# Mutating a nanobody against a bacterial carrier domain

The starting design was a 120-residue nanobody (VHH) that could not be placed on its target, a bacterial carrier domain-containing protein, with any confidence.

Target sequence: MSIRSTILTQVEQVANEQNRKLATLTDDVVLMDTGLDSLCFAILVARLEDALGFDPFSSADDTNYPVTMGDFIKFYEDAAQ

Starting nanobody: QVQLQESGGGLVQPGGSLRLSCAASGSFSLIMEMGWYRQAPGKQREQVATIYQFGGADYADSVKGRFTISRDNAKNTVYLQMNSLKPEDTAVYYCNALFLLPTKDILESWGQGTQVTVSS

Predicted starting complex, target first:
């Protein structure tokens, strides 16, 4: 399963568990407009670490935080390399 | 484990400006949101502005257009630019943050507060 597919699957699972209605998840949708709140994103990040085996947010030097869904996915894809 | 350090409060004339800073430090994986609350004497603490980790900000209606929250991720620091200050903005301003800890626990933390006084 690709990193993209893993992320999108976890987004849908977290939203469902937290009773959140998701917007259509295109790469250009702004993360805060997806329907996920701050709690959902915390759960998502924790689950992605369990699923992918790494946490790209633990780096203190990263000043280019993701804004869109596409940015978020790329953030993980770049860290996996 | 985590700390929030506020700065930038003070005394200013009506119509003036101040910039508050709040720096986060300690052991955490992610700062999920950071922001500012304020409490005037005899009043309930109220939200002023919140910036979220992945973009976006919320503002209290009373400060929209006058206050701007921004973030410097390299320094784990959030700023509140307060323009066109009014006597009604006089309060102790508290930094607030939600952290995702390395343990996967979520921790809410508050700063000690910084006084902002708007008076002629």
């Amino acid at each position: 399963m690709s990193i993209r597919s893993t992320i999108l699957t976890q987004v849908e699972q977290v939203a469902n568990e937290q009773n959140r209605k998701l917007a259509t998840l295109t790469d250009d949708v702004v993360l805060m407009d997806t329907g996920l709140d701050s709690l959902c994103f915390a759960i998502l990040v924790a689950r992605l670490e369990d699923a992918l085996g790494f946490d790209p947010f633990s780096s203190a030097d990263d000043t280019n935080y993701p804004v869109t869904m596409g940015d978020f996915i790329k953030f993980y894809e770049d860290a996996a390399q | 484990q985590v700390q929030l350090q506020e700065s930038g409060g003070g005394l200013v004339q009506p119509g003036g400006s101040l910039r508050l800073s709040c720096a986060a430090s300690g052991s955490f994986s992610l700062i999920m949101e950071m922001g500012w609350y304020r409490q005037a004497p005899g009043k309930q603490r109220e939200q002023v502005a919140t910036i979220y980790q992945f973009g976006g900000a919320d503002y209290a209606d009373s400060v929209k257009g006058r206050f701007t929250i921004s973030r410097d991720n390299a320094k784990n620091t959030v700023y509140l630019q307060m323009n066109s200050l009014k006597p009604e903005d006089t309060a102790v301003y508290y930094c607030n943050a939600l952290f995702l800890l390395p343990t996967k626990d979520i921790l809410e933390s508050w700063g000690q507060g910084t006084q902002v006084t708007v008076s002629s």

All structures and effects here were computed, and none was measured in a lab. Residues are numbered sequentially along each chain rather than by an antibody scheme. Each step was built on, and compared with, the working design, meaning the best one up to that point.

## Step 1: M32F and Q53L

Relative to the start, M32F with Q53L was predicted to favor complex formation strongly. A defined pose appeared, with the binder's Phe32 (CDR1) against the target's helical residues Phe41, Ala42 and Val45, and its Leu53 (CDR2) against the target's loop residue Tyr65. An aromatic ring and a nonpolar replacement for glutamine plausibly suited these hydrophobic surfaces, though their contributions were not separated. This became the working design.

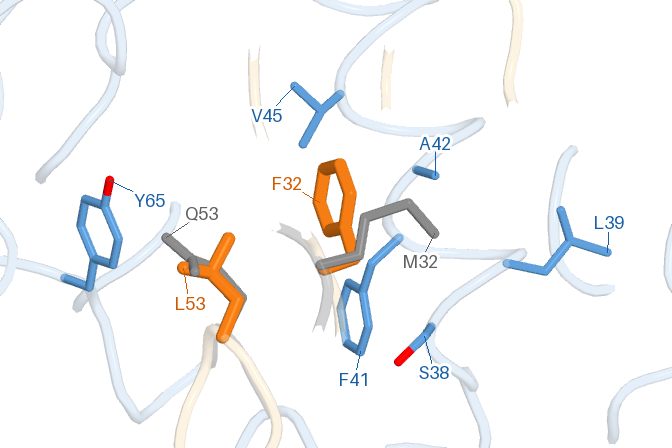
M32F and Q53L, with old side chains in gray, new ones in orange, and target residues including Phe41, Ala42, Val45 and Tyr65 in blue. Dashes in these pictures mark polar contacts in a single prediction; some don't hold up in repeat predictions, and the text doesn't count them.

## Step 2: F32W

With F32W applied, predicted binding went down sharply. Phenylalanine had covered the target's Phe41, Ala42 and Val45, whereas tryptophan left the placement uncertain. The larger ring may have been hard to accommodate among these particular binder neighbors. Phe32 stayed.

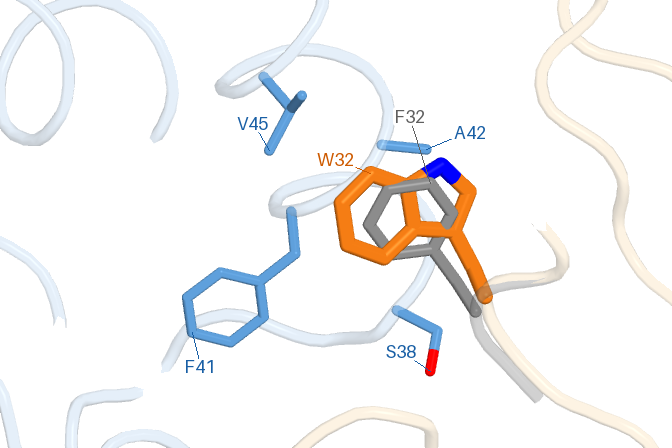
F32W beside the target's Phe41, Ala42 and Val45.

## Step 3: F54Y

The modelled outcome of F54Y was a greatly destabilized complex with no reliable pose. Phe54 in CDR2 had nestled among the target's Leu31, Phe41, Phe57, Pro66 and Phe72. Tyrosine adds only a hydroxyl, but this nonpolar pocket probably offered it neither room nor a hydrogen-bond partner. The mutation was rejected.

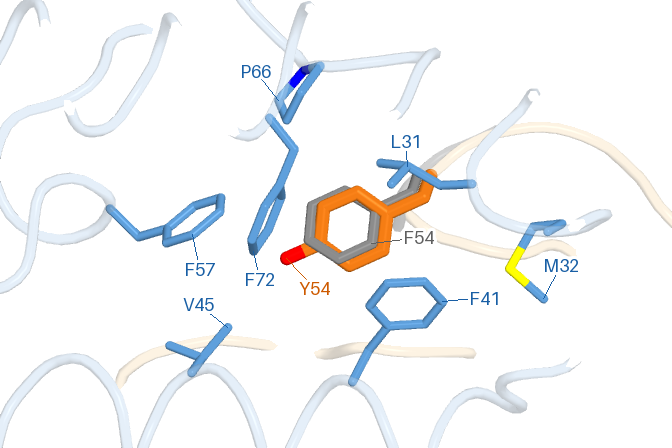
F54Y among the target's Leu31, Phe41, Phe57, Pro66 and Phe72.

## Step 4: E33A and L100M

The variant with E33A and L100M was predicted to have lower affinity. In CDR1, alanine gave up Glu33's hydrogen bond to the target's Ser38 and only grazed that residue. In CDR3, Met100 sat more firmly against the target's Val45 and Ala46 than leucine had. The binder's Tyr52 gained contact with Ser38, but its Ile106 left the target's Leu39. The losses apparently outweighed the gains, and neither mutation was kept.

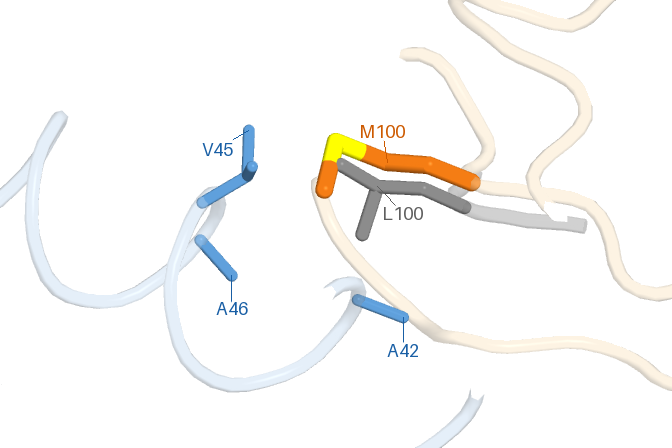
L100M near the target's Ala42, Val45 and Ala46.

## Step 5: F32W and L100M

Compared with the working design, F32W with L100M seemed in the model to leave complex formation about the same. Trp32 retained phenylalanine's partners, and Met100 rested on the target's Ala42. The binder's Phe54 gained the target's Met32, its Lys104 traded Glu49 and Asp50 for a salt bridge with Asp55, and its Ile106 lost Ile43.

Since F32W alone had fared badly, flexible methionine may have allowed the interface to adjust around the larger ring. The working design did not change.

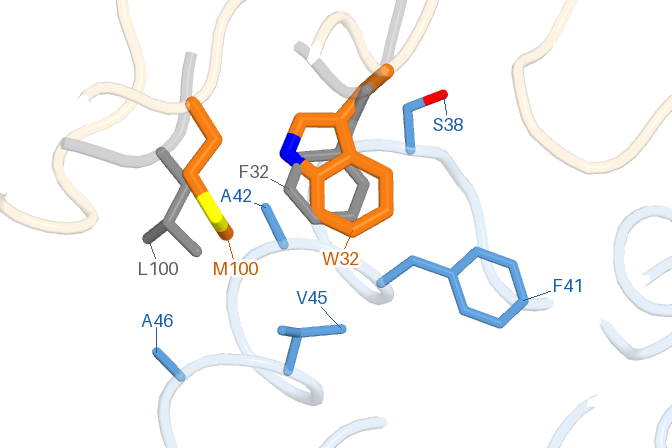
F32W and L100M with the target's Phe41, Ala42, Val45 and Ala46.

## Step 6: L30S and L100F

When L30S and L100F were applied, expected binding fell steeply and the pose became uncertain. Serine removed a nonpolar CDR1 side chain that had touched the target's Phe57. Phenylalanine added bulk where Leu100 had only brushed the target's Ala42, Val45 and Ala46. Either could have been responsible, and both were discarded.

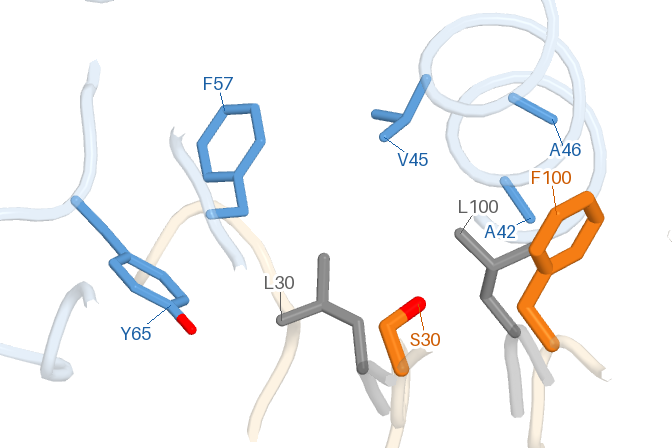
L30S and L100F with the target's Ala42, Val45, Ala46 and Phe57.

## Step 7: L30G

The computed outcome of L30G was a much less stable complex. Glycine lost leucine's contact with the target's Phe57, and a new backbone hydrogen bond from the binder's Phe32 to the target's Ser38 did not compensate. Lost hydrophobic burial and a looser CDR1 were both plausible causes. Leu30 remained.

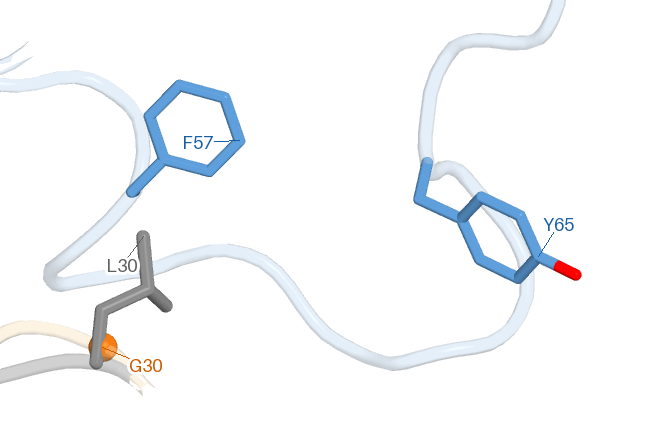
L30G near the target's Phe57 and Tyr65.

## Step 8: L100F

The L100F variant was predicted to have far lower affinity, and it lacked a dependable pose. Leucine's light touch on the target's Ala42, Val45 and Ala46 did not seem to imply spare room for a rigid ring. This mutation alone could account for the result of step 6, which left the effect of L30S unresolved. Leu100 was retained.

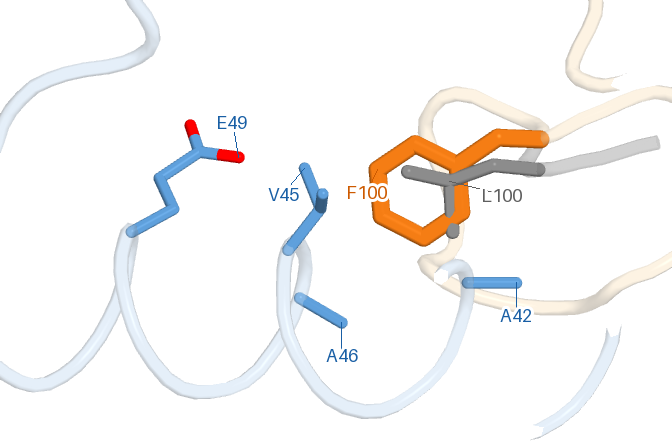
L100F facing the target's Ala42, Val45, Ala46 and Glu49.

## Step 9: F54T

Relative to the working design, F54T was predicted to disfavor complex formation strongly, leaving no settled placement. Small, polar threonine presumably could not fill the target pocket lined by Leu31, Phe41, Phe57, Pro66 and Phe72. Together with F54Y, this suggested that both size and nonpolar character mattered. Phe54 stayed.

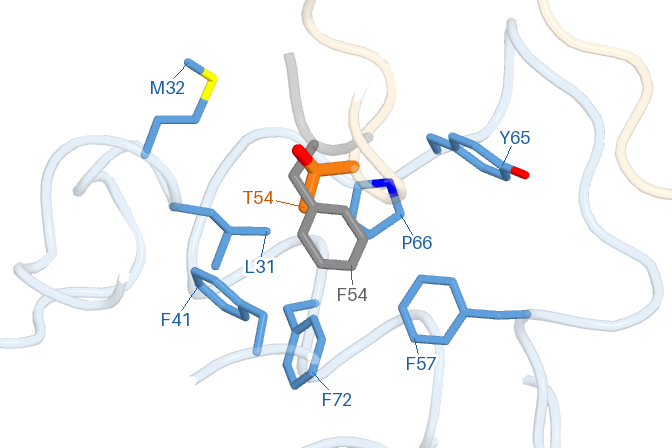
F54T with the target's Leu31, Phe41, Phe57, Pro66 and Phe72.

## Step 10: F32V and E33R

With F32V and E33R applied, modelled binding went down. Val32 touched the target's Ser38 and Ala42 but no longer reached Phe41 or Val45, while Arg33 lost glutamate's hydrogen bond and found no lasting partner. The binder's Leu30 and Phe54 picked up contacts, but its Tyr52, Leu98 and Ile106 each lost some. Either mutation may have loosened the fit, and neither was carried forward.

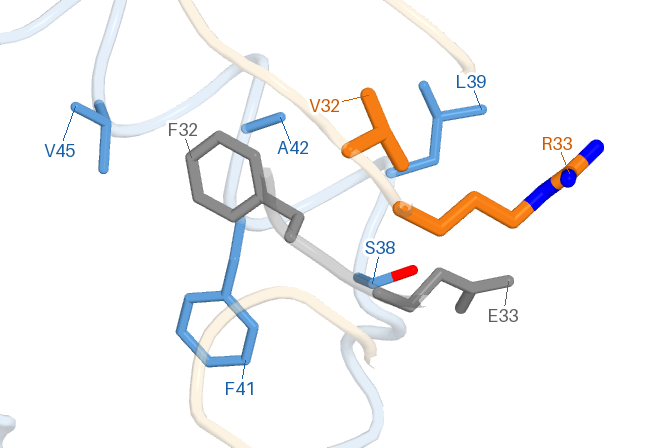
F32V and E33R near the target's Ser38, Phe41, Ala42 and Val45.

## Step 11: F32R

The predicted outcome of F32R was severe destabilization, with no trustworthy pose. Burying a charge against the target's nonpolar Phe41, Ala42 and Val45 would probably cost hydration without supplying a countercharge. The mutation was dropped.

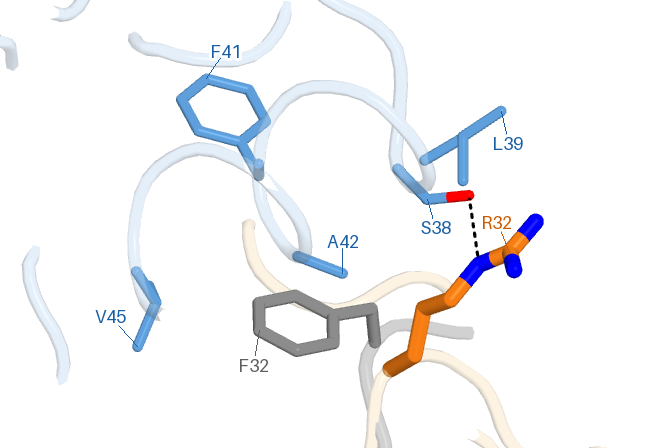
F32R beside the target's Phe41, Ala42 and Val45.

## Step 12: E33T and L53F

The variant with E33T and L53F had much lower computed affinity. Thr33 lost the hydrogen bond to the target's Ser38 and scarcely reached it. Phe53 kept leucine's partner, Tyr65, and extended to the target's Phe41 and Phe57. The binder's Arg71 and Asn73 also met Tyr65.

However, the binder's Phe54 lost Phe57, Pro66 and Phe72 while gaining the target's Met32. The new ring may have displaced its neighbor from the pocket, although E33T could also have contributed. Both were rejected.

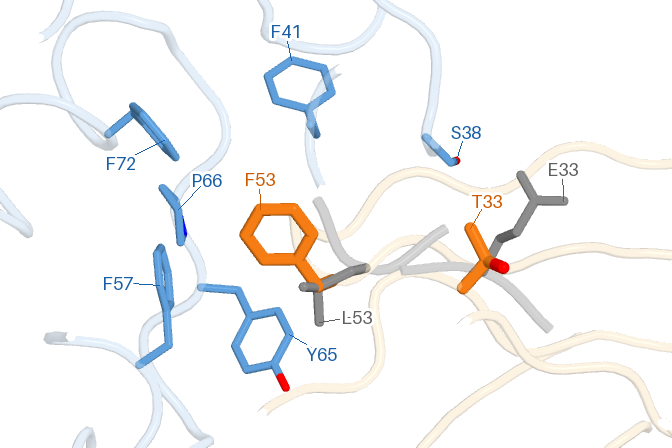
E33T and L53F with the target's Ser38, Phe41, Phe57 and Tyr65.

## Step 13: Y52I and I106L

Against the working design, Y52I with I106L was predicted to disfavor the complex heavily, and the pose was no longer well defined. Tyr52 in CDR2 had lain against the target's Met32, and Ile106 in CDR3 against Leu39, Ala42 and Ile43. Both replacements were hydrophobic, so shape may have mattered, but the damage could not be assigned to either. Neither was adopted.

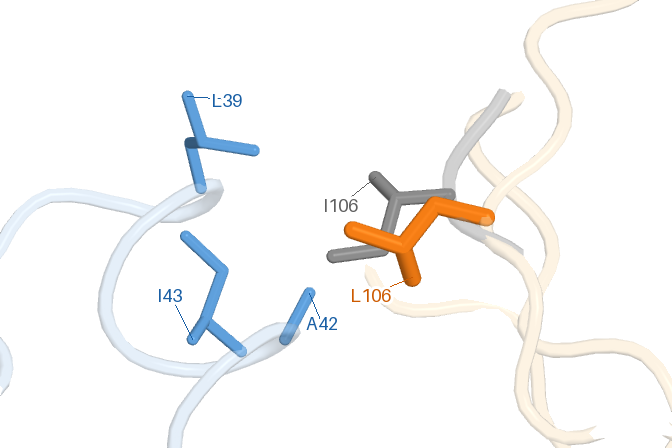
I106L near the target's Leu39, Ala42 and Ile43.

## Step 14: I106T

When I106T was applied, predicted binding declined. Threonine lost the target's Leu39 and Ile43 and only skimmed Ala42, although the binder's Phe32 gained a backbone hydrogen bond to Ser38. Threonine branches like isoleucine but is shorter and polar, which likely suited this greasy patch poorly. Ile106 stayed.

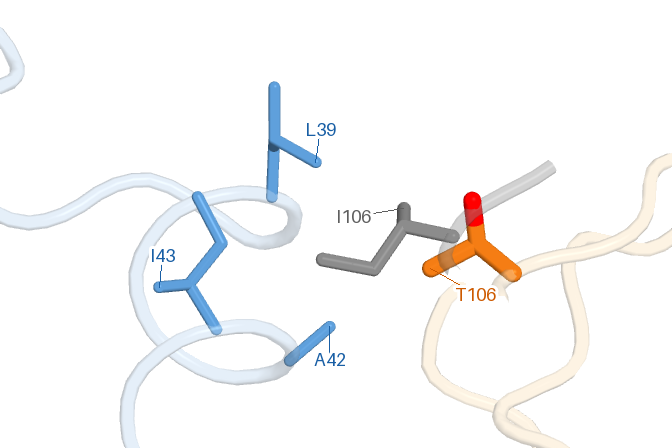
I106T facing the target's Leu39, Ala42 and Ile43.

## Step 15: E33Y

The modelled outcome of E33Y was a more stable complex. Tyrosine kept contact with the target's Ser38 without glutamate's hydrogen bond, so that bond appeared dispensable. The binder's Leu100 settled against the target's Ala46, while its Asp72 came near the like-charged target Asp62. A broad, neutral ring may have suited this acidic target better than a carboxylate did. E33Y joined the working design.

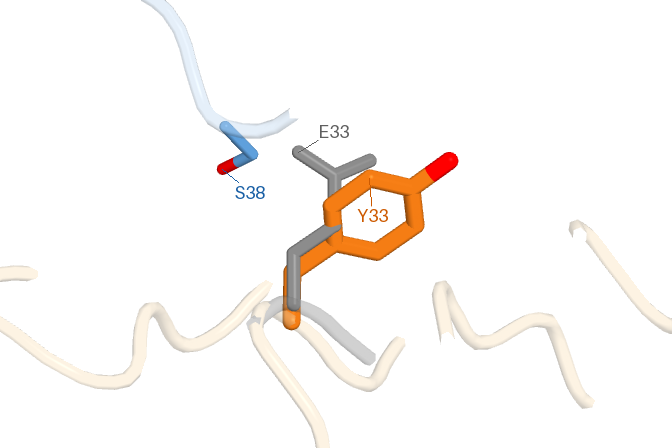
E33Y beside the target's Ser38.

## Step 16: S29K

The S29K variant was predicted to enhance affinity. Ser29 in CDR1 had made no lasting target contact, whereas lysine formed salt bridges with the target's Glu49 and Asp55. Its length and positive charge probably explained the gain. The close approach of binder Asp72 to target Asp62 also disappeared, as did the contact between binder Leu100 and target Ala46. S29K was carried forward.

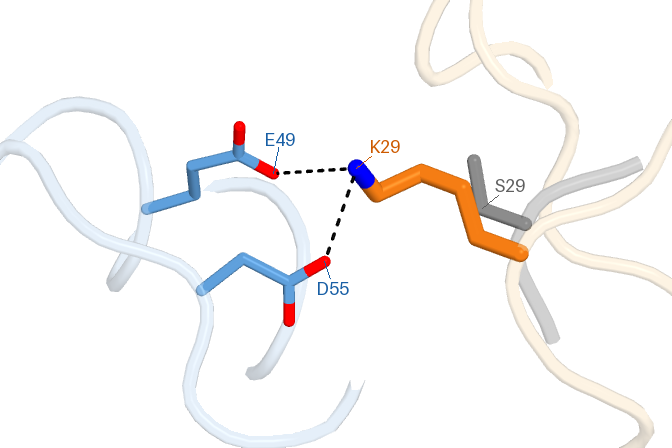
S29K with the target's Glu49 and Asp55.

## Step 17: K29N

Relative to the new working design, K29N was predicted to disfavor complex formation. Asparagine, short and neutral like serine, lost the salt bridges to the target's Glu49 and Asp55. A new contact between binder Asn73 and target Asp62 did not make up for this, suggesting that polarity alone was insufficient at position 29. Lys29 remained.

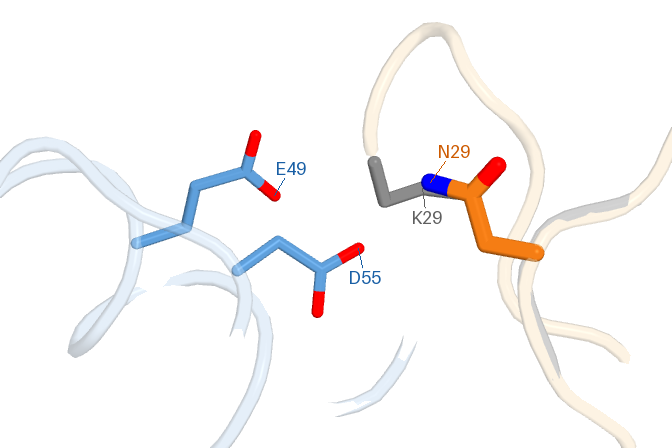
K29N near the target's Glu49 and Asp55.

## Step 18: F32L

With F32L applied, expected binding dropped greatly. Leucine held the target's Ala42 but lost Phe41 and Val45. The binder's Leu30 reached Val45, while its Lys104 lost packing against Asp50 and its Ile106 left Leu39 and Ile43. A smaller side chain at position 32 thus seemed to loosen CDR3's hold as well. Phe32 was kept.

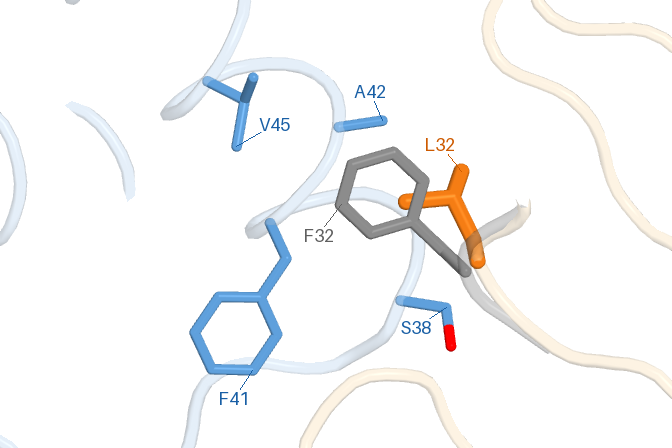
F32L beside the target's Phe41, Ala42 and Val45.

## The final design

The best design overall came from step 16 and carried S29K, M32F, E33Y and Q53L. It had a confidently modelled interface and was predicted to bind far better than the start.

Final nanobody: QVQLQESGGGLVQPGGSLRLSCAASGSFKLIFYMGWYRQAPGKQREQVATIYLFGGADYADSVKGRFTISRDNAKNTVYLQMNSLKPEDTAVYYCNALFLLPTKDILESWGQGTQVTVSS

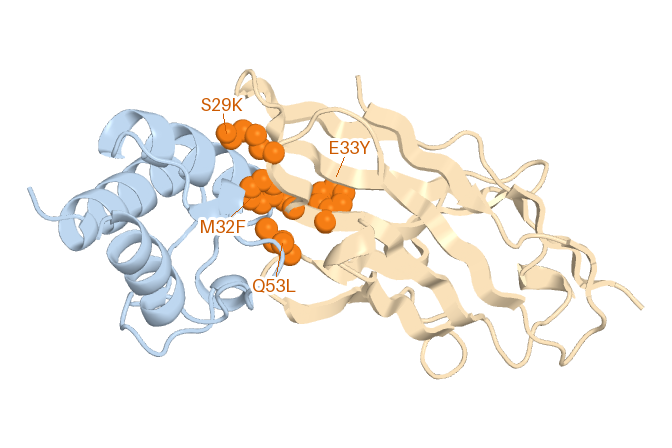
The whole final complex, with the target in pale blue, the binder in pale orange and side chains differing from the start as orange spheres.

## What this target wants from a binder

The predictions favored a closely fitted hydrophobic core. Binder position 54 preferred phenylalanine in the pocket formed by the target's Leu31, Phe41, Phe57, Pro66 and Phe72. Position 32 preferred phenylalanine across Phe41, Ala42 and Val45, with tryptophan tolerated only alongside Met100.

Around these rings, the favored design placed binder Leu30 against Phe57 and Tyr65, Leu53 against Tyr65, Leu100 against Val45, and Ile106 against Leu39, Ala42 and Ile43. Its Tyr52 covered the target's Met32, and its Tyr33 and Leu98 covered Ser38. Long, positive side chains met the target's acidic edge, with Lys29 pairing with Glu49 and Asp55, and Lys104, never itself varied, with Asp50.

The predictions argued against a hydroxyl-bearing residue at binder position 54, a charged or smaller residue at 32, glycine at 30, phenylalanine at 100, threonine at 106 and short neutral residues at 29. They also suggested caution with extra bulk at 53, where new contacts came with a loss of Phe54's fit in its pocket.